# Candidate log: nanobody against thiamine biosynthesis protein ThiS from Cyanobacteriota

Target, ThiS: MAEQEASTGVRVLMTVPQKQEWHCAGGRRVKDILQELQMNPEATIAIANGTLLTPDEVVPEGTELEIRSAVSGGCNHEMHQV

Starting nanobody, residues numbered sequentially along the chain: QVQLVESGGGLVQPGGSLRLSCAASGFTFSDGIMGWFRQDPGKEREFVAALNLRYGPTAYADSVKGRFTISRDNAKNTLYLQMNNPKPEDTAVYYCARKVNTGPNTSPEAYDYWGQGTQVTVSS

The two are predicted to dock like this:
Amino acid sequence: MAEQEASTGVRVLMTVPQKQEWHCAGGRRVKDILQELQMNPEATIAIANGTLLTPDEVVPEGTELEIRSAVSGGCNHEMHQV
Amino acid sequence: QVQLVESGGGLVQPGGSLRLSCAASGFTFSDGIMGWFRQDPGKEREFVAALNLRYGPTAYADSVKGRFTISRDNAKNTLYLQMNNPKPEDTAVYYCARKVNTGPNTSPEAYDYWGQGTQVTVSS
Repeated sequence: MAEQEASTGVRVLMTVPQKQEWHCAGGRRVKDILQELQMNPEATIAIANGTLLTPDEVVPEGTELEIRSAVSGGCNHEMHQV
Repeated sequence: QVQLVESGGGLVQPGGSLRLSCAASGFTFSDGIMGWFRQDPGKEREFVAALNLRYGPTAYADSVKGRFTISRDNAKNTLYLQMNNPKPEDTAVYYCARKVNTGPNTSPEAYDYWGQGTQVTVSS
């Protein structure tokens, strides 16, 4: 696990469409970071330290934030199922 | 019509610096992602750096982090690559590119528009 002692900002790690890393400002909500990266929050989930974060949670400076693809269509599936 | 025109390439000495420019036209310069790629003869294009023009996030290849800086001047519709402490391994043709697609993809296949390239040669 790499140390992040000198880091300011947030390292955003994503695997879709492929492995890549972006750097953006920290101290902001997950949904604000996703907007800056032009990602759809309904299609993604955010993970830090093995814990799912909600869109309203603030991501501290120095965080490694993992963004993964999410299946947001579960709501549609359940609503259509009768 | 989207046009990207690189300039500022040339010969640079070890320990020096060089700034590449990419003059852009034909689109709203405050939207989308622009980046720099480079290519050695006979090899595939390699990602160097990208900048989200609207919101500011950046990405850099590991080989250039801490030495190269991507930036822009919105008044001039110009993207820059500041190359500090260049190494012989940085010798390549450098391309400016623009990606209209949403999402943070750094693969060259995700980029829609390309400049003609500018040669950078780092003497050793």

The structures and outcomes below were computed by a structural model, not measured; they are plausible but remain unverified.

## 1. A50I + P57R

This candidate carried two CDR2 mutations, A50I and P57R, and ranked worse than the starting design, which remained the current lead. In the lead, binder Ala50 sat against target Trp22, while binder Pro57 touched target Trp22, Cys24 and Leu37. With both mutations present, the model gave no dependable placement for either new side chain, so no replacement contacts could be read. A charged arginine probably suited the largely nonpolar surroundings of position 57 poorly, but the two mutations came together and their effects could not be separated.

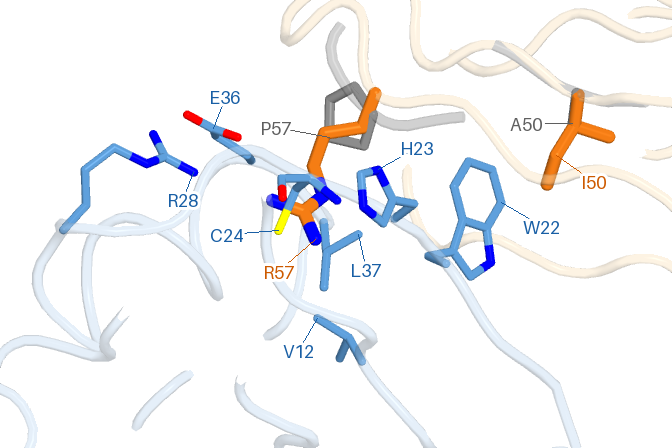
Close-up of A50I and P57R laid onto the earlier design's pose, with the old side chains gray, the new ones orange and target residues, including Trp22, Cys24 and Leu37, blue. In every panel, a dashed line is a polar contact in that particular model; the discussion ignores those that don't recur across predictions.

## 2. A50W

Here A50W stood alone in CDR2, and the candidate was inferior by the score; the starting design stayed in the lead. Ala50 was a small side chain resting on target Trp22. Tryptophan is also nonpolar, but far larger, and the model could not place it reliably at the interface. The likely reason is size: an aromatic neighbor on the target did not make room for a second bulky ring at this position.

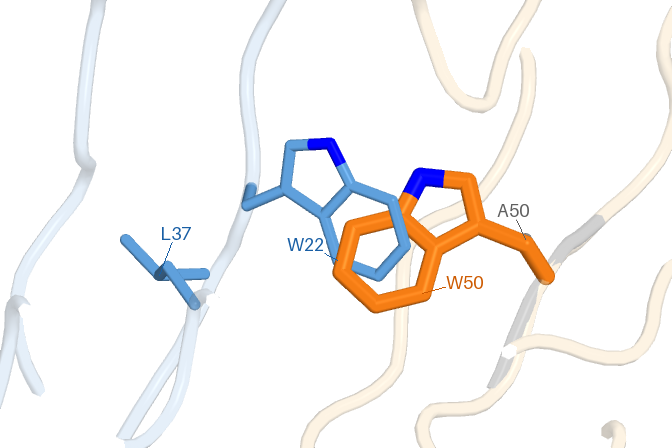
Close-up of A50W laid onto the earlier design's pose, with target residues Trp22 and Leu37.

## 3. T58Y

The mutation T58Y, also in CDR2, is predicted to bind worse than the current lead, which did not change. Binder Thr58 paired with target His23 through a hydrogen bond between the two backbones. A side-chain mutation does not remove the backbone groups that make such a bond, yet the model no longer gave a trustworthy pose in which to find it. Tyrosine's much greater bulk may have disturbed the local fit, though the contacts alone could not confirm this.

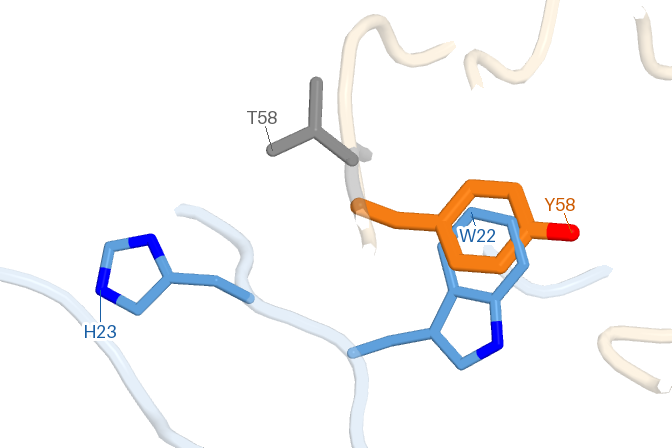
Close-up of T58Y laid onto the earlier design's pose, with target residues Trp22 and His23.

## 4. P57V

Position 57 was mutated on its own this time, to valine, and P57V ranked worse than the lead. The starting design was kept. Proline had touched target Trp22, Cys24 and Leu37; valine, although nonpolar and of similar size, had no reliably modelled contacts. Nonpolar character alone therefore did not appear to be enough here. The contacts did not show why proline was preferred to valine.

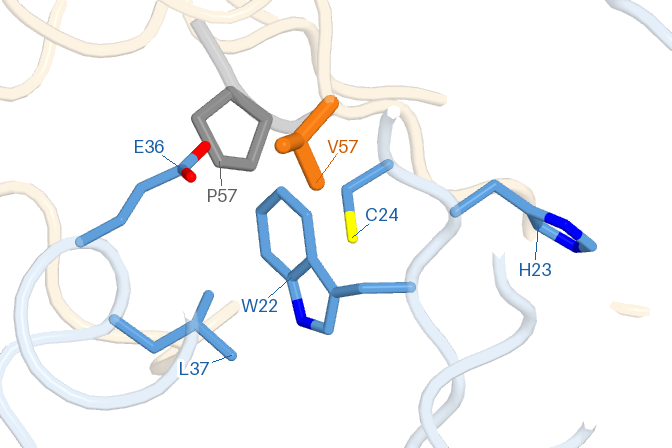
Close-up of P57V, with target residues Trp22, His23, Cys24, Glu36 and Leu37.

## 5. P57Y

With P57Y, the same CDR2 position received an aromatic residue, and the candidate was superior by the score. It became the current lead. Binder Tyr57 kept the contacts with target Trp22, Cys24 and Leu37, and added target Ile33 and Glu36, including a hydrogen bond to Glu36. A plausible explanation is that tyrosine combines a broad aromatic ring, suited to the nonpolar residues, with a hydroxyl group able to hydrogen-bond to the acidic one. Valine and arginine each offer only part of that combination.

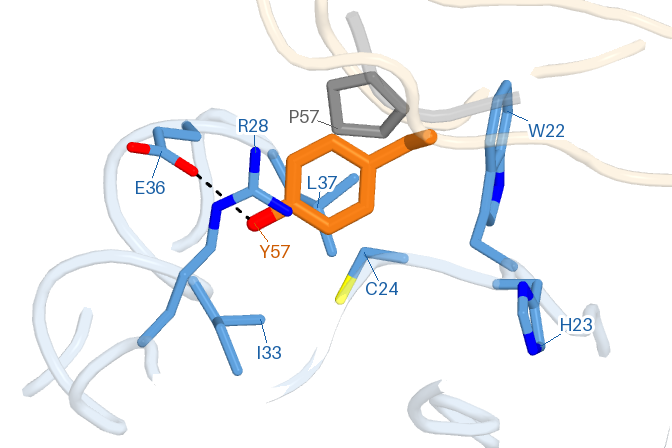
Close-up of P57Y, with target residues Trp22, Cys24, Ile33, Glu36 and Leu37 among those drawn.

## 6. A50W

A50W came up again, now on the lead carrying Tyr57, and ranked far worse. That lead was retained. Ala50 still rested on target Trp22 before the mutation, and once more the model found no dependable position for the tryptophan that replaced it. The inference from size still held: the space beside Trp22 seemed to suit a small side chain, and the new tyrosine at position 57 had not made a large one acceptable.

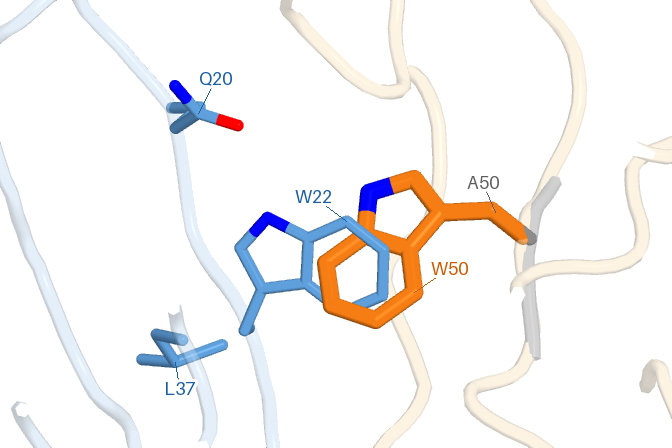
Close-up of A50W laid onto the earlier design's pose, with target residues Gln20, Trp22 and Leu37.

## 7. G103K + S107A

Two CDR3 mutations arrived together, G103K and S107A, and the candidate is predicted to bind far better than the lead it was built on. It became the new lead. Gly103 had made only glancing contact with target Leu37 and Gln38; Lys103 lay firmly against Gln38. Ala107, like Ser107 before it, merely grazed target Gln18. Nearby, binder Pro104 gained contact with target Leu37, and binder Asn105 gained a hydrogen bond to Gln18 and a backbone hydrogen bond to Gln20, while binder Thr102 lost its packing against Gln38. Lysine's longer side chain probably helped it reach Gln38, but the gain belonged to the pair, as neither mutation was tested alone.

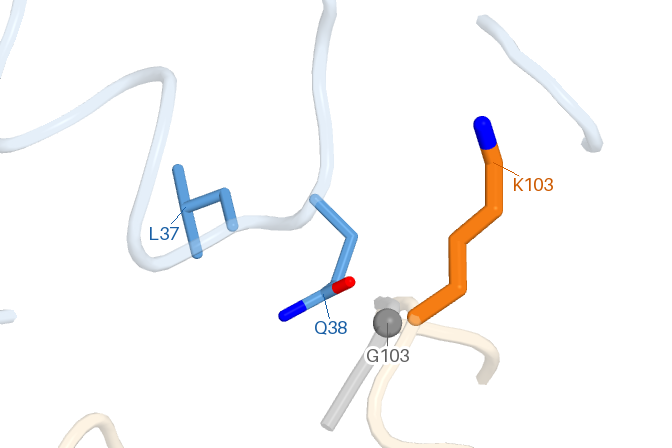
Close-up of G103K, with target residues Leu37 and Gln38.

## 8. Y55I

In CDR2, Y55I ranked far worse, and the lead was unchanged. Binder Tyr55 lay against target Glu36, and Ile55 still touched the same residue, so the contact list changed little despite the large predicted loss. One possible reason is that isoleucine lacks tyrosine's polar hydroxyl and aromatic ring, making it a poorer partner for an acidic side chain. The listed contacts did not account for the full size of the drop.

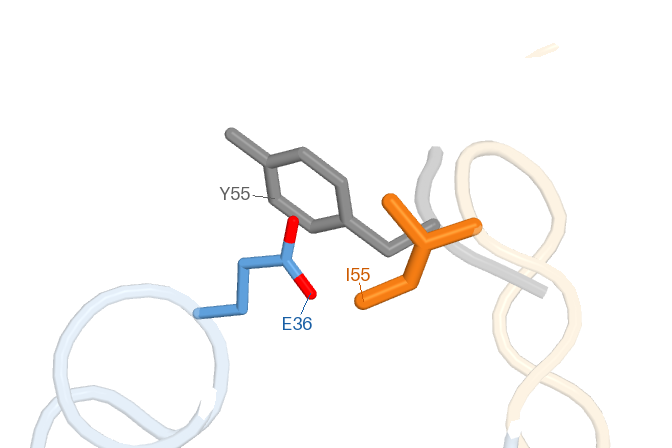
Close-up of Y55I, with target residue Glu36.

## 9. T102D

T102D, in CDR3, ranked about level with the current lead and was not carried forward. Binder Thr102 had formed a hydrogen bond to target Gln38. Asp102 stayed against Gln38, but the hydrogen bond was no longer listed. Both residues are small and polar, which may explain why the exchange made so little difference by the score.

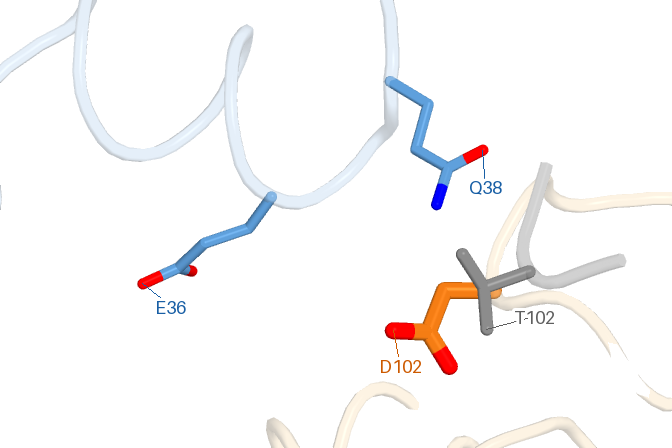
Close-up of T102D, with target residues Glu36 and Gln38.

## 10. P104G

The CDR3 mutation P104G made the candidate far inferior by the score, leaving the lead in place. Binder Pro104 had touched target Met14, Trp22 and Leu37, and its backbone had formed a hydrogen bond to Gln20. None of these contacts could be confirmed for Gly104, because its modelled placement was unreliable. Glycine has no side chain to cover nonpolar target residues, which probably accounted for at least part of the loss.

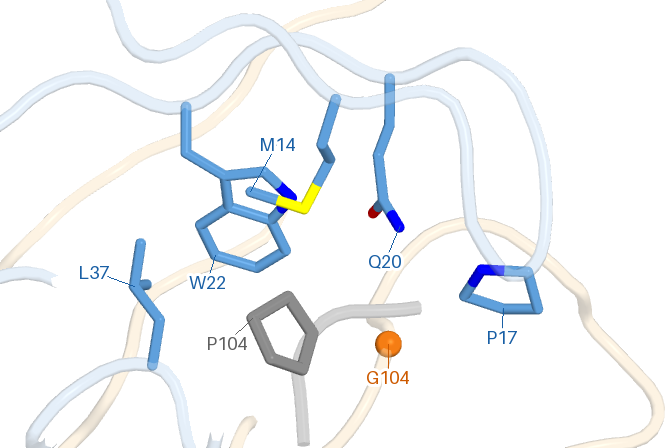
Close-up of P104G laid onto the earlier design's pose, with target residues Met14, Pro17, Gln20, Trp22 and Leu37.

## 11. P104G + E109S

P104G returned alongside E109S, another CDR3 mutation, and this candidate too is predicted to bind far worse than the lead, which stood. Pro104 held the same contacts as before, whereas binder Glu109 had no lasting contact with the target. Neither new residue was placed with confidence. Since P104G alone had already brought a large predicted loss, the missing proline side chain could plausibly explain much of this result; any separate effect of E109S remained unknown.

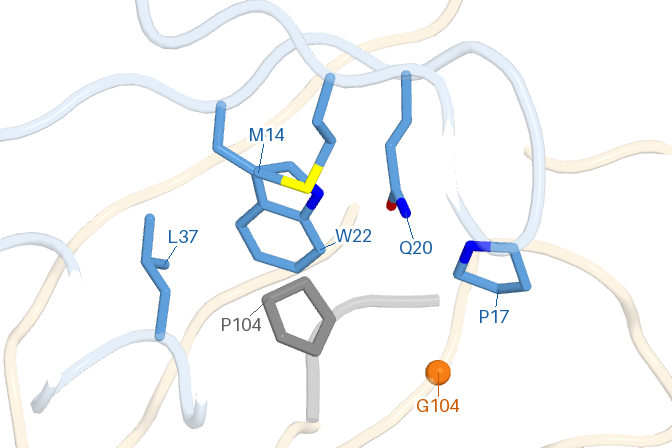
Close-up of P104G laid onto the earlier design's pose, with target residues Met14, Pro17, Gln20, Trp22 and Leu37.

## 12. L51D

For L51D, in CDR2, the ranking was essentially the same as the lead's, and the lead was kept. Binder Leu51 only brushed target Trp22, and Asp51 had no steady contact with the target at all. Replacing a nonpolar side chain with a charged one is a drastic chemical change, but it apparently mattered little at a position with so small a part in the interface.

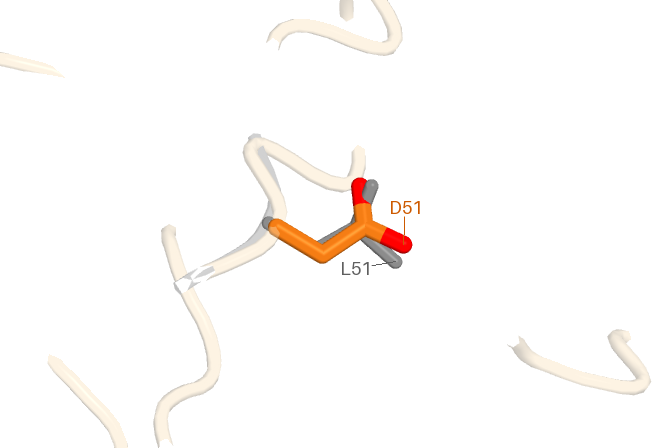
Close-up of L51D, with no target residue close enough to be drawn.

## 13. N52I

The next CDR2 mutation, N52I, ranked better than the lead and took its place. Binder Asn52 had made marginal contact with target Trp22 and Glu36; Ile52 settled against Trp22. Elsewhere, the side chain of binder Thr102 gained a hydrogen bond to the backbone of Glu36 and packed against Gln38, while binder Thr106 lost a hydrogen bond to Gln18. The simplest inference is that a nonpolar side chain suits the large aromatic surface of Trp22 better than a polar asparagine does.

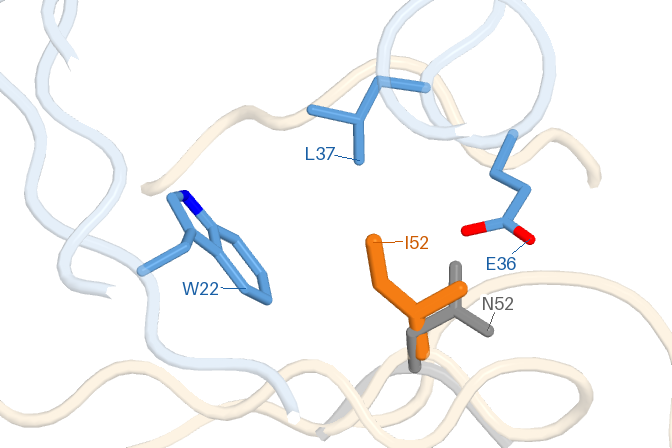
Close-up of N52I, with target residues Trp22, Glu36 and Leu37.

## 14. T58N

T58N scored on a par with the current lead, so Thr58 was retained. The backbone-to-backbone hydrogen bond with target His23 was present both before and after the mutation. Asparagine, like threonine, is fairly small and polar, and that modest change probably left the pairing undisturbed, in contrast to the much bulkier tyrosine seen earlier.

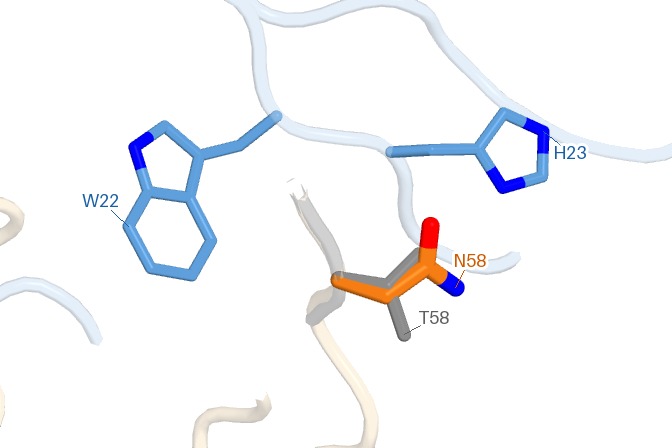
Close-up of T58N, with target residues Trp22 and His23.

## 15. Y55D + Y57N

Both CDR2 tyrosines changed in this candidate, through Y55D and Y57N, and it ranked far worse; the lead held. Tyr55 had rested on target Glu36. Tyr57 had covered Trp22, Cys24, Ile33, Glu36 and Leu37 and hydrogen-bonded to Glu36. Neither replacement had a reliable pose. Two aromatic side chains were lost at once, and the new aspartate would bring negative charge to a position that had faced an acidic residue. Either change could have contributed, and this candidate did not separate them.

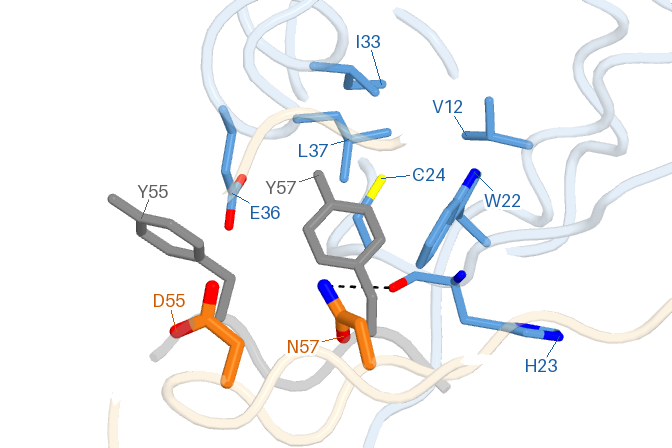
Close-up of Y55D and Y57N, with target residues Trp22, Cys24, Ile33, Glu36 and Leu37 among those drawn.

## 16. Y57P

Y57P restored the starting residue at position 57 within the improved lead, and it is predicted to bind far worse. The lead was not replaced. Pro57 still touched target Cys24, Glu36 and Leu37, but the contacts with Trp22 and Ile33 and the hydrogen bond to Glu36 were gone. Binder Ile33 also lost its contact with Trp22, as did Thr102 its bond to the Glu36 backbone and Lys103 its packing on Gln38. In addition, binder Asp62 came near target Glu21, and binder Lys65 near target Arg11, both pairings of like charge. Proline's smaller, non-aromatic side chain probably could not replace what tyrosine supplied.

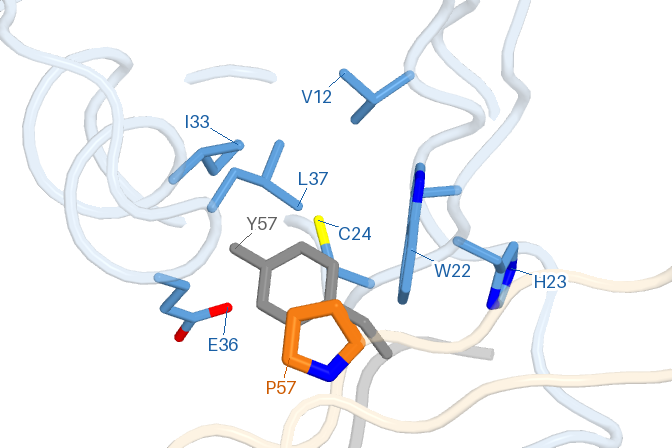
Close-up of Y57P, with target residues Trp22, Cys24, Ile33, Glu36 and Leu37 among those drawn.

## Overall best

The best design was the N52I candidate, which also carried P57Y, G103K and S107A. It ranked far better than the starting design, and its interface was modelled with confidence.

Final nanobody: QVQLVESGGGLVQPGGSLRLSCAASGFTFSDGIMGWFRQDPGKEREFVAALILRYGYTAYADSVKGRFTISRDNAKNTLYLQMNNPKPEDTAVYYCARKVNTKPNTAPEAYDYWGQGTQVTVSS

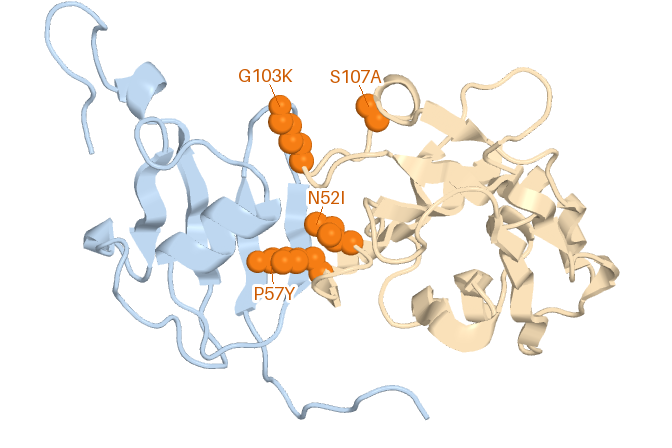
The whole final complex, with the target pale blue, the binder pale orange and the side chains that differ from the start shown as orange spheres.

## What this target wants from a binder

The predictions favor a CDR2 built around target Trp22 and Glu36. Position 57 carried the clearest preference: tyrosine, which pairs aromatic bulk with a hydrogen bond to Glu36, outranked proline in both directions of the exchange, while valine and arginine also fared poorly, arginine only in combination. Position 55 favored tyrosine over isoleucine beside Glu36; aspartate there was seen only in a double mutant. Position 52 favored nonpolar isoleucine against Trp22.

At position 50, a small alanine is the safer choice, since tryptophan failed to improve either lead; isoleucine was not tested alone. Position 58 appeared to tolerate small polar residues that keep the backbone pairing with His23, but not tyrosine.

In CDR3, the predictions favor keeping Pro104 against Met14, Trp22 and Leu37, and avoiding glycine there. Lys103 next to Gln38 looked promising, though its benefit was never separated from that of S107A. Position 102 accepted threonine or aspartate about equally, and position 51 seemed to matter little.